The target was a gamma carbonic anhydrase family protein from a Lachnospiraceae bacterium, possibly just one domain of it. The site combined loops, strands and one face of a helix, and the starting design was a 63-residue minibinder that lay against it with two helices.

Target sequence: MNDHQRQSKKIDSSAYLAPGAVVCGDVEIGEQSSVWFHATVRGDYPIRIGARTNIQDNAVVHVDDGFAVSIGEEVTVGHSCIIHGCTVGDRCLIGMGSILMNGAQVGSDCIIGAGSLITQNTIIPAGSLVYGRPGKVIRALTVEEKETIRKDAALYVRHAKQYKEAERSRDASPLCG

Starting binder: MTTEEMDRLYEDLQDMLFPKLLAAYEKAQSEDGTDEDRELAQRLQRLFEAVDDAYFEWKEANQ

Co-folded model of the target and the binder:
């Protein structure tokens, strides 16, 4: 019997898990975070997700032995991203379709452009705009980009509350079907 | 205008600091990277982040 699998998943009660989302194993999710439709967070090894972070539709968060996942606060993980065995700092935007591989370390306040590949063990300093396959640091983020990341995270906090409330209302009514 | 002057100062600091931060990280990741190189990269990152924190705190307080 695996002791860390006997520990309850520490998913904050304010977090929203959309229909079709899968969260299993050694996973902790902070307050007001959300995991959207058909995303998979599979913690065969530790996965830690901070507050007000959103894991969008069809994204995959997975690990390998020795390669835990840490995702900070106010992070947006775009549609169909693969976050695998790596570290993401606070206030990042991981553009849709990006792949982050084992041992990658993305600093706080970064944007990873859509469809980028962050190869194994790559370290990206805080404040970077990254594009490409393989990802290259293009420049520092602007103030507006940093503000947009914060706004996007806040937007998803509001969306998660709305979806969670709508699901509670539907559950409170007789439904066929 | 104080907000405009602060924005300009922040941009100047970013322009000065970010290339040094990026170069330090590249050195630290190289085959020749030392513990001193990694420590420098971490210190520059803390400095870069502290400038950001101060700037955003100032903007919020002066709105």
């Amino acid at each position: 019997m695996n002791d860390h699998q006997r520990q309850s998943k520490k998913i904050d009660s304010s977090a929203y898990l959309a229909p079709g989302a899968v969260v299993c194993g050694d996973v902790e999710i902070g307050e007001q975070s959300s995991v959207w439709f058909h995303a998979t967070v599979r913690g065969d090894y530790p996965i830690r997700i901070g507050a007000r972070t959103n894991i969008q539709d069809n994204a995959v968060v997975h690990v390998d032995d020795g390669f835990a996942v840490s995702i900070g606060e106010e992070v947006t993980v775009g549609h169909s991203c693969i976050i695998h065995g790596c570290t993401v700092g606070d206030r990042c935007l991981i553009g849709m379709g990006s792949i982050l591989m084992n041992g990658a370390q993305v600093g706080s306040d970064c944007i990873i452009g859509a469809g980028s590949l962050i190869t194994q063990n790559t370290i990206i300093p805080a404040g970077s705009l990254v594009y490409g396959r393989p990802g290259k640091v293009i420049r520092a983020l602007t103030v507006e980009e940093k503000e947009t990341i914060r706004k996007d995270a806040a937007l998803y906090v509001r969306h998660a509350k709305q979806y969670k409330e709508a699901e509670r209302s539907r559950d409170a009514s007789p439904l066929c079907g | 205008m104080t907000t405009e002057e602060m924005d300009r100062l922040y941009e100047d600091l970013q322009d000065m600091l970010f290339p040094k931060l990026l170069a330090a990280y590249e050195k630290a990741q190289s085959e020749d990277g030392t513990d001193e190189d990694r420590e420098l990269a971490q210190r520059l990152q803390r400095l870069f982040e502290a400038v950001d924190d101060a700037y955003f705190e100032w903007k919020e307080a002066n709105q």

On the target, the loops contributed R91, G107 to D109, N121 to G127 and L141. The strands added S128, V137, R139 and A140, and the helix presented V143, K146, E147 and R150.

Nothing was measured in a lab: every structure and outcome here was computed. Each variant was made from the best design so far, called the template, and compared with it. All mutations were in the binder.

## Variant 1: L22K

L22, on the binder's first helix, rested against the target's V137. Replacing it with lysine left predicted binding essentially unchanged, and the starting design remained the template. K22 still met V137, probably because the hydrocarbon stem of lysine can stand in for leucine.

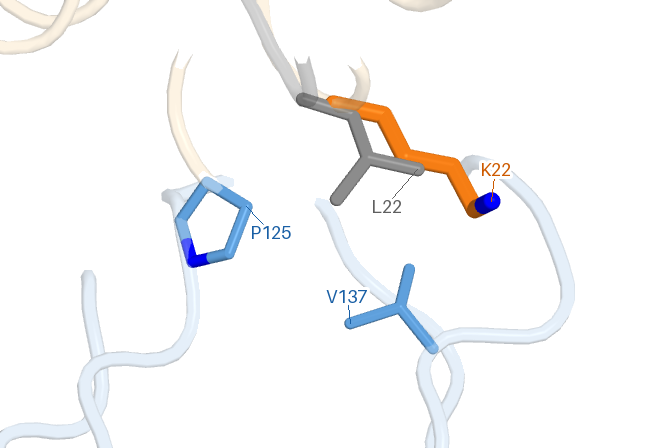
L22K beside the target's P125 and V137, with the old side chain in gray, the new one in orange and target residues in blue. Throughout, dashed lines are the polar contacts of just the one model drawn; a bond that most other predictions lack is treated as absent in the text.

## Variant 2: L13A and F48M

L13 had no lasting contact with the target, while F48, on the second helix, only grazed its A126, G127 and K146. With alanine and methionine in their places, the variant scored about level with the template and was not kept. A13 made no steady contact, M48 brushed A126, and the binder's E49 stopped leaning on A126. Neither original side chain seemed essential.

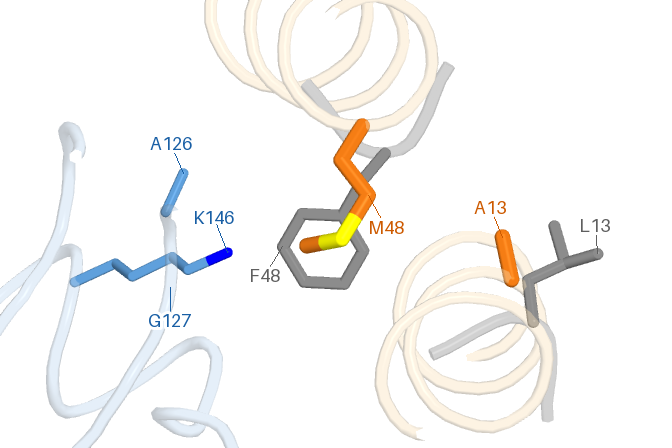
F48M and L13A, shown with the target's A126, G127 and K146.

## Variant 3: L21A and Q42E

This pair shortened L21, which sat against the target's P125, and put a negative charge on Q42, a second-helix residue with no steady partner. Predicted affinity decreased, so both mutations were dropped. Neither new residue held a contact with the target. Losing the hydrophobic cover over the proline ring was the likelier cause, though this variant could not separate the two changes.

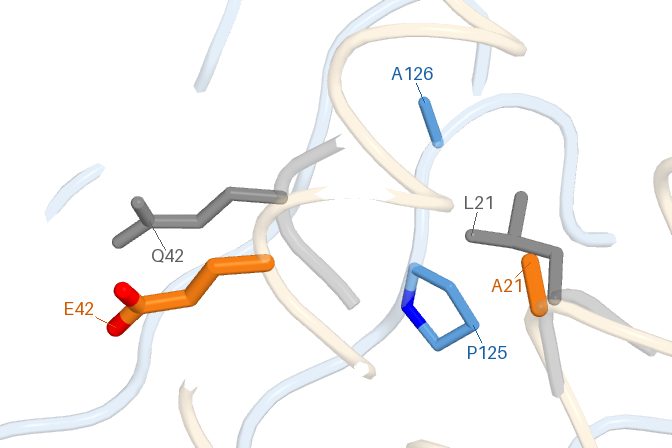
L21A and Q42E, shown with the target's P125 and A126.

## Variant 4: Y25V and W58F

Y25, on the first helix, lay over the target's I123 and P125, whereas W58, on the second, had no regular contact. Changing them to valine and phenylalanine brought a predicted gain, and this variant became the template. V25 touched the same two loop residues, and F58 stayed out of the interface. A compact hydrophobic side chain was apparently enough at position 25, but the contacts did not explain the gain or show which mutation produced it.

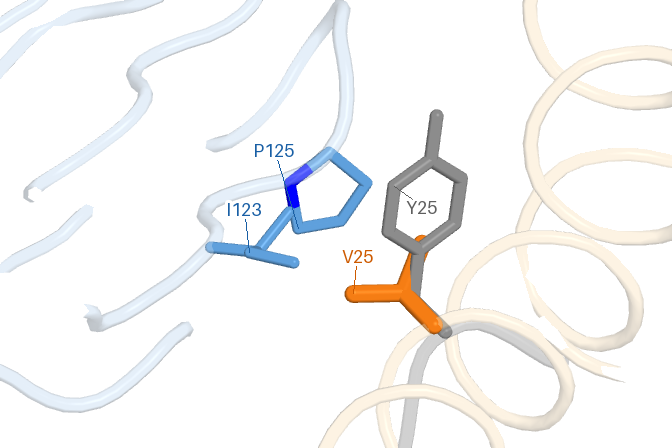
Y25V next to the target's I123 and P125.

## Variant 5: D52T

On the second helix, D52 formed a salt bridge with the target's K146 but also sat near the negative charge of its D109. When threonine replaced it, the modelled interaction got stronger, and the mutation was carried forward.

T52 only skimmed those two residues, while the binder's Q14 picked up a hydrogen bond to K146. Relief from charge repulsion may have outweighed the lost salt bridge, especially with the lysine finding another partner.

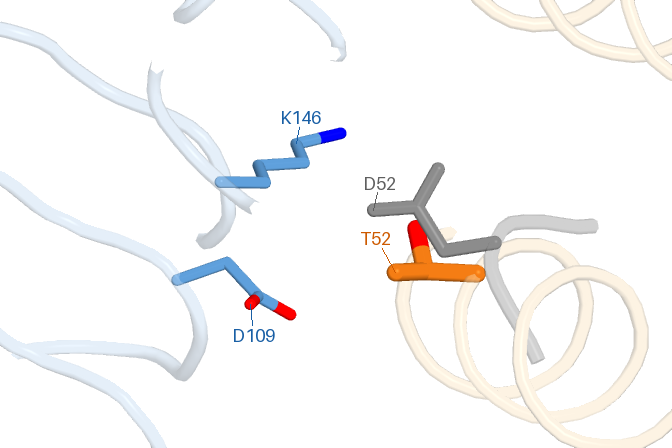
D52T with the target's D109 and K146.

## Variant 6: Q14K

Q14, the first-helix glutamine now hydrogen-bonded to the target's K146, was changed to lysine. The variant scored below the template and was set aside.

K14 lay against the target's A140 and hydrogen-bonded to the backbone of L141. Elsewhere, the binder's T52 and F56 settled against the target's K146 and V143, respectively, and F48 lost touch with G127 in the target loop. A charged lysine side chain cannot accept a hydrogen bond from K146 and would tend to repel it, which plausibly cost more than the new contacts returned.

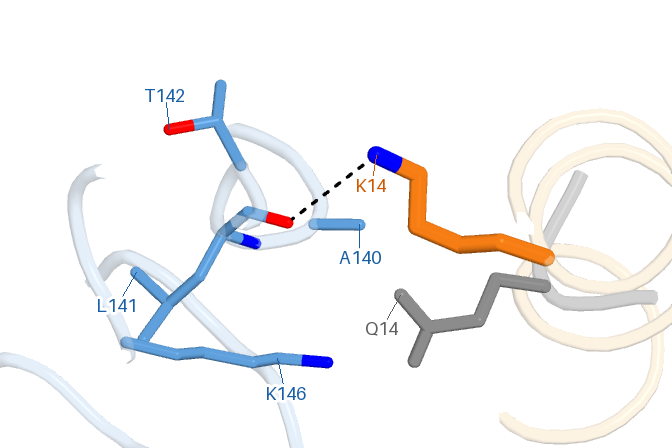
Q14K among the target's A140, L141, T142 and K146.

## Variant 7: T52H

Histidine took the place of T52, which had been in only light contact with the target's D109 and K146. Predicted binding was sharply reduced, and threonine stayed. H52 both pressed against K146 and hydrogen-bonded to it, so the contacts alone did not account for the loss. Taken with the aspartate result, it suggested that this spot suited a side chain both small and uncharged.

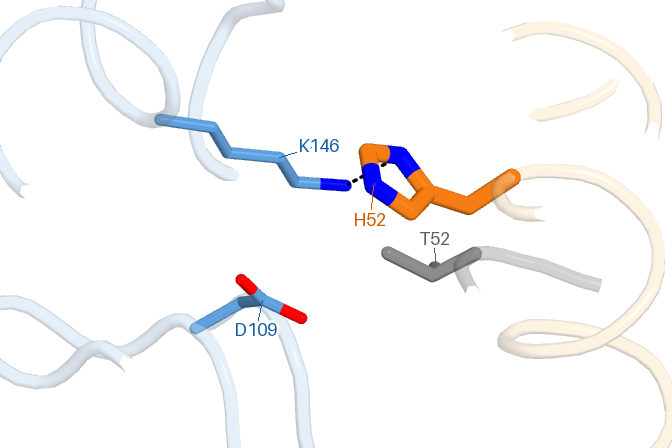
T52H with the target's D109 and K146.

## Variant 8: K59Y

Near the end of the second helix, K59 made a salt bridge with E147 on the target's helix. Substituting tyrosine caused a large predicted loss, and the template was retained. Y59 found no stable partner. Since nothing else was mutated, the result pointed to the charge pair as an important anchor that a neutral ring could not replace.

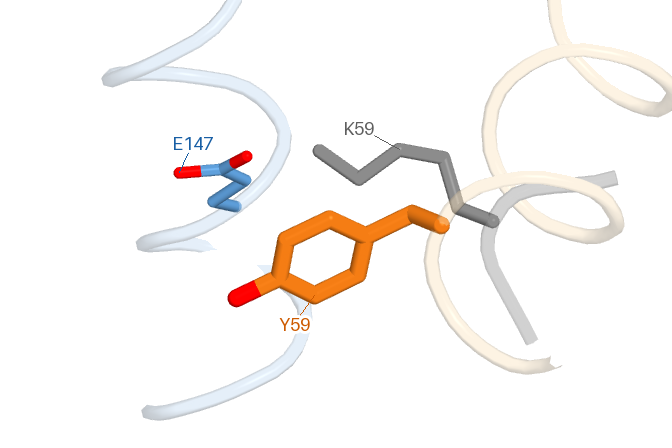
K59Y and the target's E147.

## Variant 9: L22M and Q45R

Methionine replaced L22, the neighbor of the target's V137. Arginine replaced Q45, a second-helix residue that lay against the target's A126 and hydrogen-bonded to its backbone. The variant scored far below the template and was discarded.

The binder could no longer be placed reliably, leaving no new contacts to interpret. A long, charged arginine might have fitted poorly against the loop, but the methionine could also have contributed.

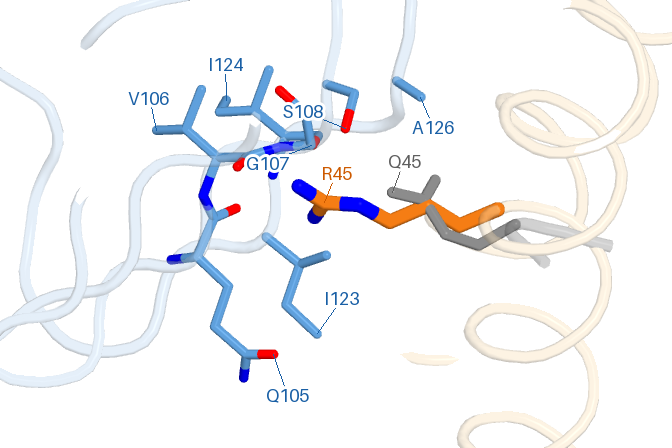
Q45R, with the variant laid onto the earlier design's pose, near target residues including G107, S108, I123 and A126.

## Variant 10: F18L and Q45F

F18 reached from the first helix across the target's strand residues S128, V137, R139 and A140. It became leucine, while Q45, the partner of the target's A126, became phenylalanine. The modelled interaction got much weaker, and neither mutation was kept.

No dependable binding arrangement emerged. Leucine lacks the broad, flat face of an aromatic ring, and a phenylalanine side chain cannot make glutamine's hydrogen bond, so either change could have been responsible.

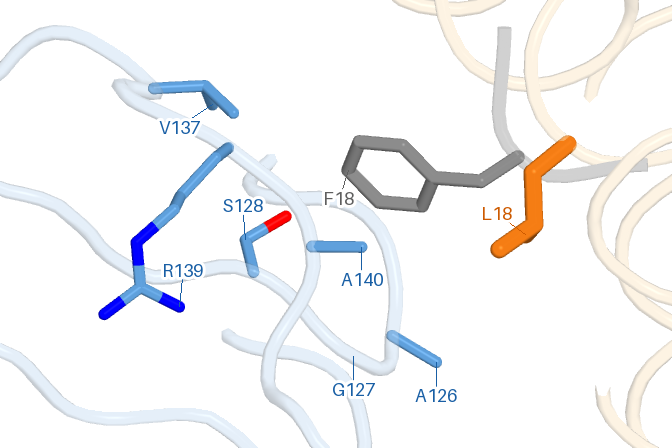
F18L, with the variant laid onto the earlier design's pose, beside target residues including S128, V137, R139 and A140.

## Variant 11: D7T and L22K

D7, early in the first helix and without a steady target contact, became threonine. Alongside it, L22 against the target's V137 was again changed to lysine. Predicted affinity increased, and both mutations entered the template.

T7 just reached the target's V143, and K22 kept the V137 contact. The binder's Q14 gained packing against the target's A140 and a hydrogen bond to the L141 backbone, while the binder's F48 lost contact with the target's G127. Because L22K alone had been neutral, D7T was a tempting explanation, perhaps through a small adjustment of the first helix. That earlier test used a different template, however, so the credit stayed with the pair.

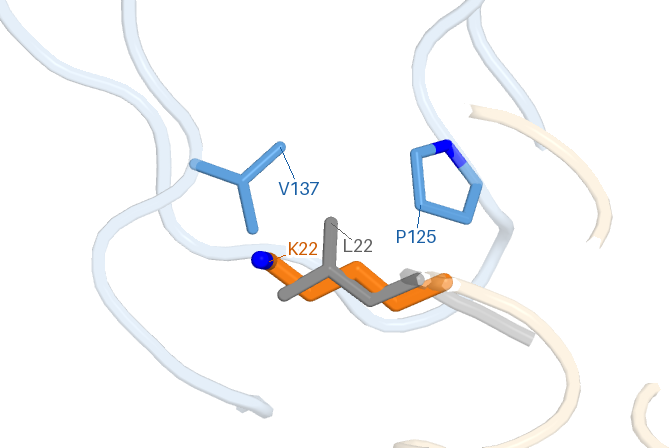
L22K near the target's P125 and V137.

## Variant 12: T7I and F18R

T7, at the fringe of the target's V143, was changed to isoleucine, and F18, resting on its S128, R139 and A140, to arginine. The result was a steep predicted loss, and the template stood. The binder's position became too uncertain to assign contacts. Exchanging an aromatic ring for a positive charge beside R139 was a plausible cause, although T7I was never tested separately.

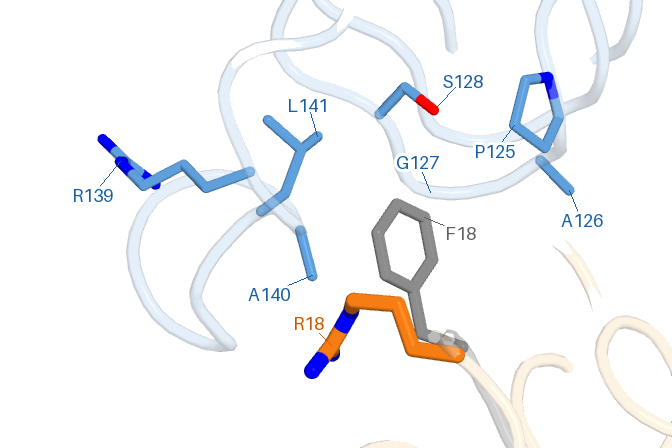
F18R, with the variant laid onto the earlier design's pose, among target residues including S128, R139 and A140.

## Variant 13: Q29D and F56M

These mutations lay at opposite ends of the interface. Q29, on the first helix, touched the target's I123 and hydrogen-bonded to its backbone, while F56, on the second, covered the target's K146, E147 and R150. With aspartate and methionine there, predicted binding was greatly reduced, and both were left behind.

The binder shifted on the target. D29 only grazed the target's N121 and I123, and M56 met its R91 and R150. The binder's Q14 lost its hold on the target's A140 and L141, and the binder's D53 moved away from the target's D109. Aspartate may have been unable to reproduce glutamine's backbone bond, or methionine may have covered the helix less well than a ring.

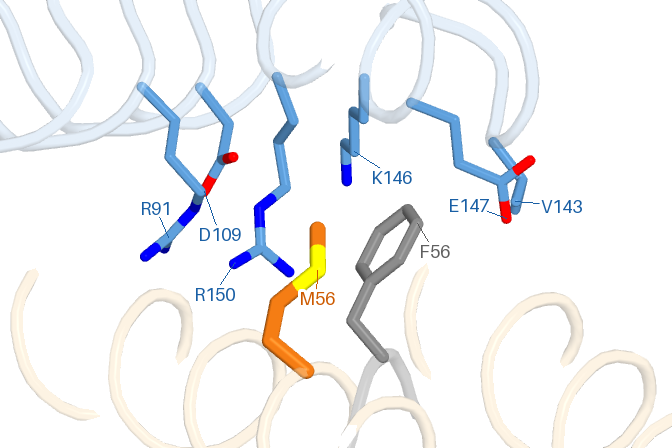
F56M with the target's R91, D109, V143, K146, E147 and R150.

## Variant 14: F18M and Q45T

Here F18, on the target's strand surface, became methionine, and Q45, bonded to the backbone of its A126, became threonine. Predicted affinity decreased steeply, so the template did not change. There was no trustworthy pose to inspect. Flexible methionine could have been a poor substitute for the ring, and threonine may have been too short to reach the backbone, but their effects could not be told apart.

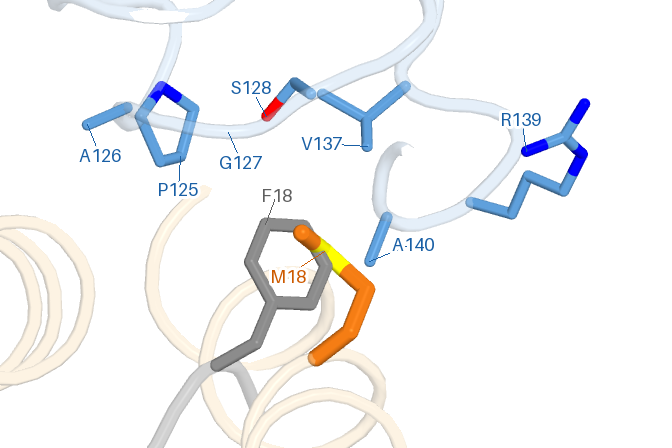
F18M amid target residues including S128, V137, R139 and A140.

## Variant 15: K22Y and E49L

Tyrosine replaced K22 beside the target's V137, and leucine replaced E49 on the second helix. In this template, E49 hydrogen-bonded to both the side chain and backbone of the target's S108 and nestled against S108 and A126. The variant scored far below the template and was not adopted.

Its placement on the target was unresolved. A leucine side chain could make neither hydrogen bond, which offered one explanation, and the bulk of tyrosine at position 22 offered another.

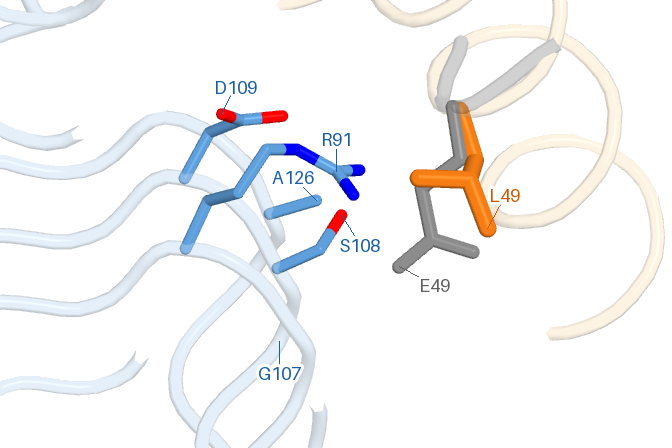
E49L, with the variant laid onto the earlier design's pose, near the target's R91, G107, S108, D109 and A126.

## Variant 16: L21A

L21, still seated against the target's P125, was cut back to alanine, this time on its own. The modelled interaction became far weaker, and leucine was retained.

The binder moved to a different pose, with A21 against the target's M96. Its Q14 and Q45 no longer rested on the target's A140 and A126, and its D53 left the vicinity of the target's D109. The leucine's fit against proline therefore seemed to help hold the whole binder in register, consistent with variant 3.

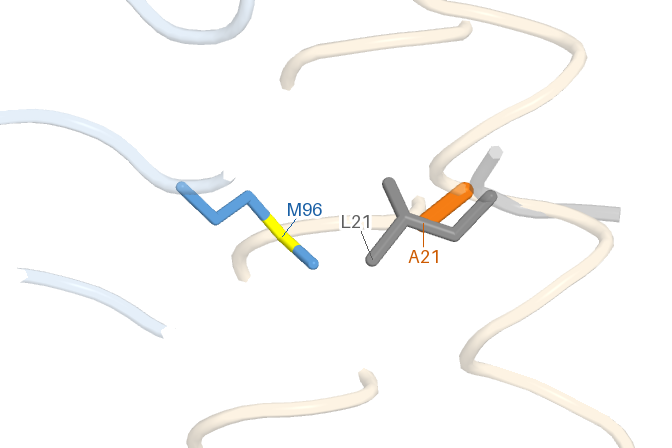
L21A and the target's M96, with the old binder laid onto the new pose.

## Variant 17: E49T

Threonine was substituted for E49, which had hydrogen-bonded to the target's S108 and touched its A126. A large predicted loss followed, and the mutation was rejected. The binder had no well-defined position on the target. Threonine is polar but short and neutral, so the loop probably called for glutamate's reach, its carboxylate, or both. That reading also fitted the variant containing E49L.

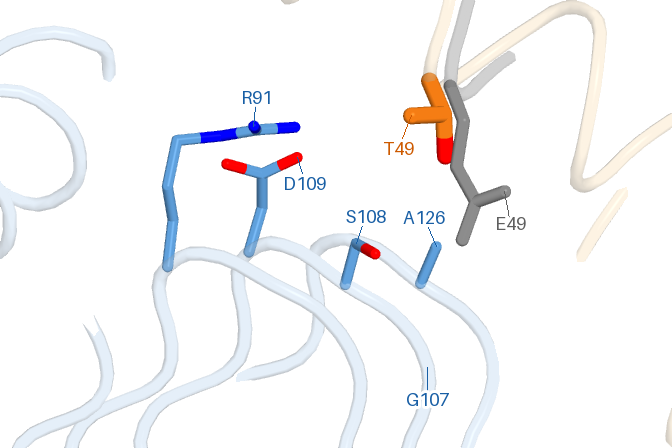
E49T with the target's R91, G107, S108, D109 and A126.

## The final design

The best design was variant 11, which carried D7T, L22K, Y25V, D52T and W58F. Its predicted binding was much improved over the start, and its interface was modelled with confidence.

Final binder: MTTEEMTRLYEDLQDMLFPKLKAAVEKAQSEDGTDEDRELAQRLQRLFEAVTDAYFEFKEANQ

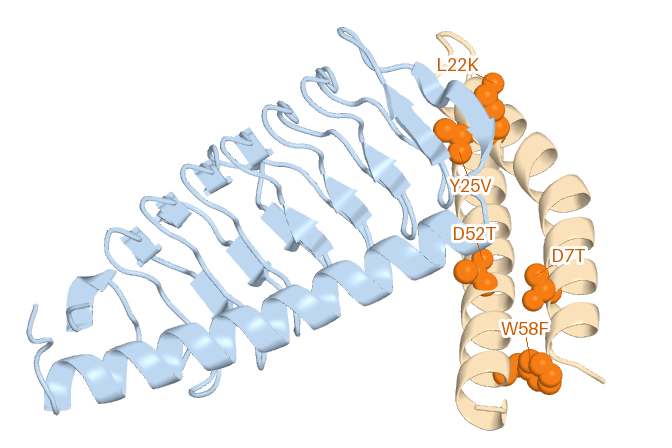
The whole final complex, with the target in pale blue, the binder in pale orange and the side chains that differ from the start as orange spheres.

## What this target wanted

The predictions most clearly favored three binder residues, each tested by a single mutation: leucine at 21 against the target's P125, glutamate at 49 hydrogen-bonding to its S108, and lysine at 59 pairing with its E147. Near the target's K146 and D109, they preferred a neutral glutamine to lysine at 14, and a small, uncharged threonine to aspartate or histidine at 52.

They also favored keeping aromatic rings at 18, over the target's strands, and at 56, over its helix, along with glutamines at 29 and 45 to bond with the loop backbone at I123 and A126. That evidence was less direct, since it came from paired mutations. Valine sufficed at 25, and either leucine or lysine served at 22. The binder's Y10 and Y55 rested on the target's V143, with Y10 also bonding to K146, and the binder's D53 formed a salt bridge with the target's R91 despite lying near D109, but none of these three was varied.

The changes to avoid, according to the predictions, were shortening the side chains at 21 and 49, giving up the charge at 59, and placing a positive charge at 14 or a negative or bulky residue at 52. Extra contacts alone were no guarantee of a predicted gain, as both Q14K and T52H showed.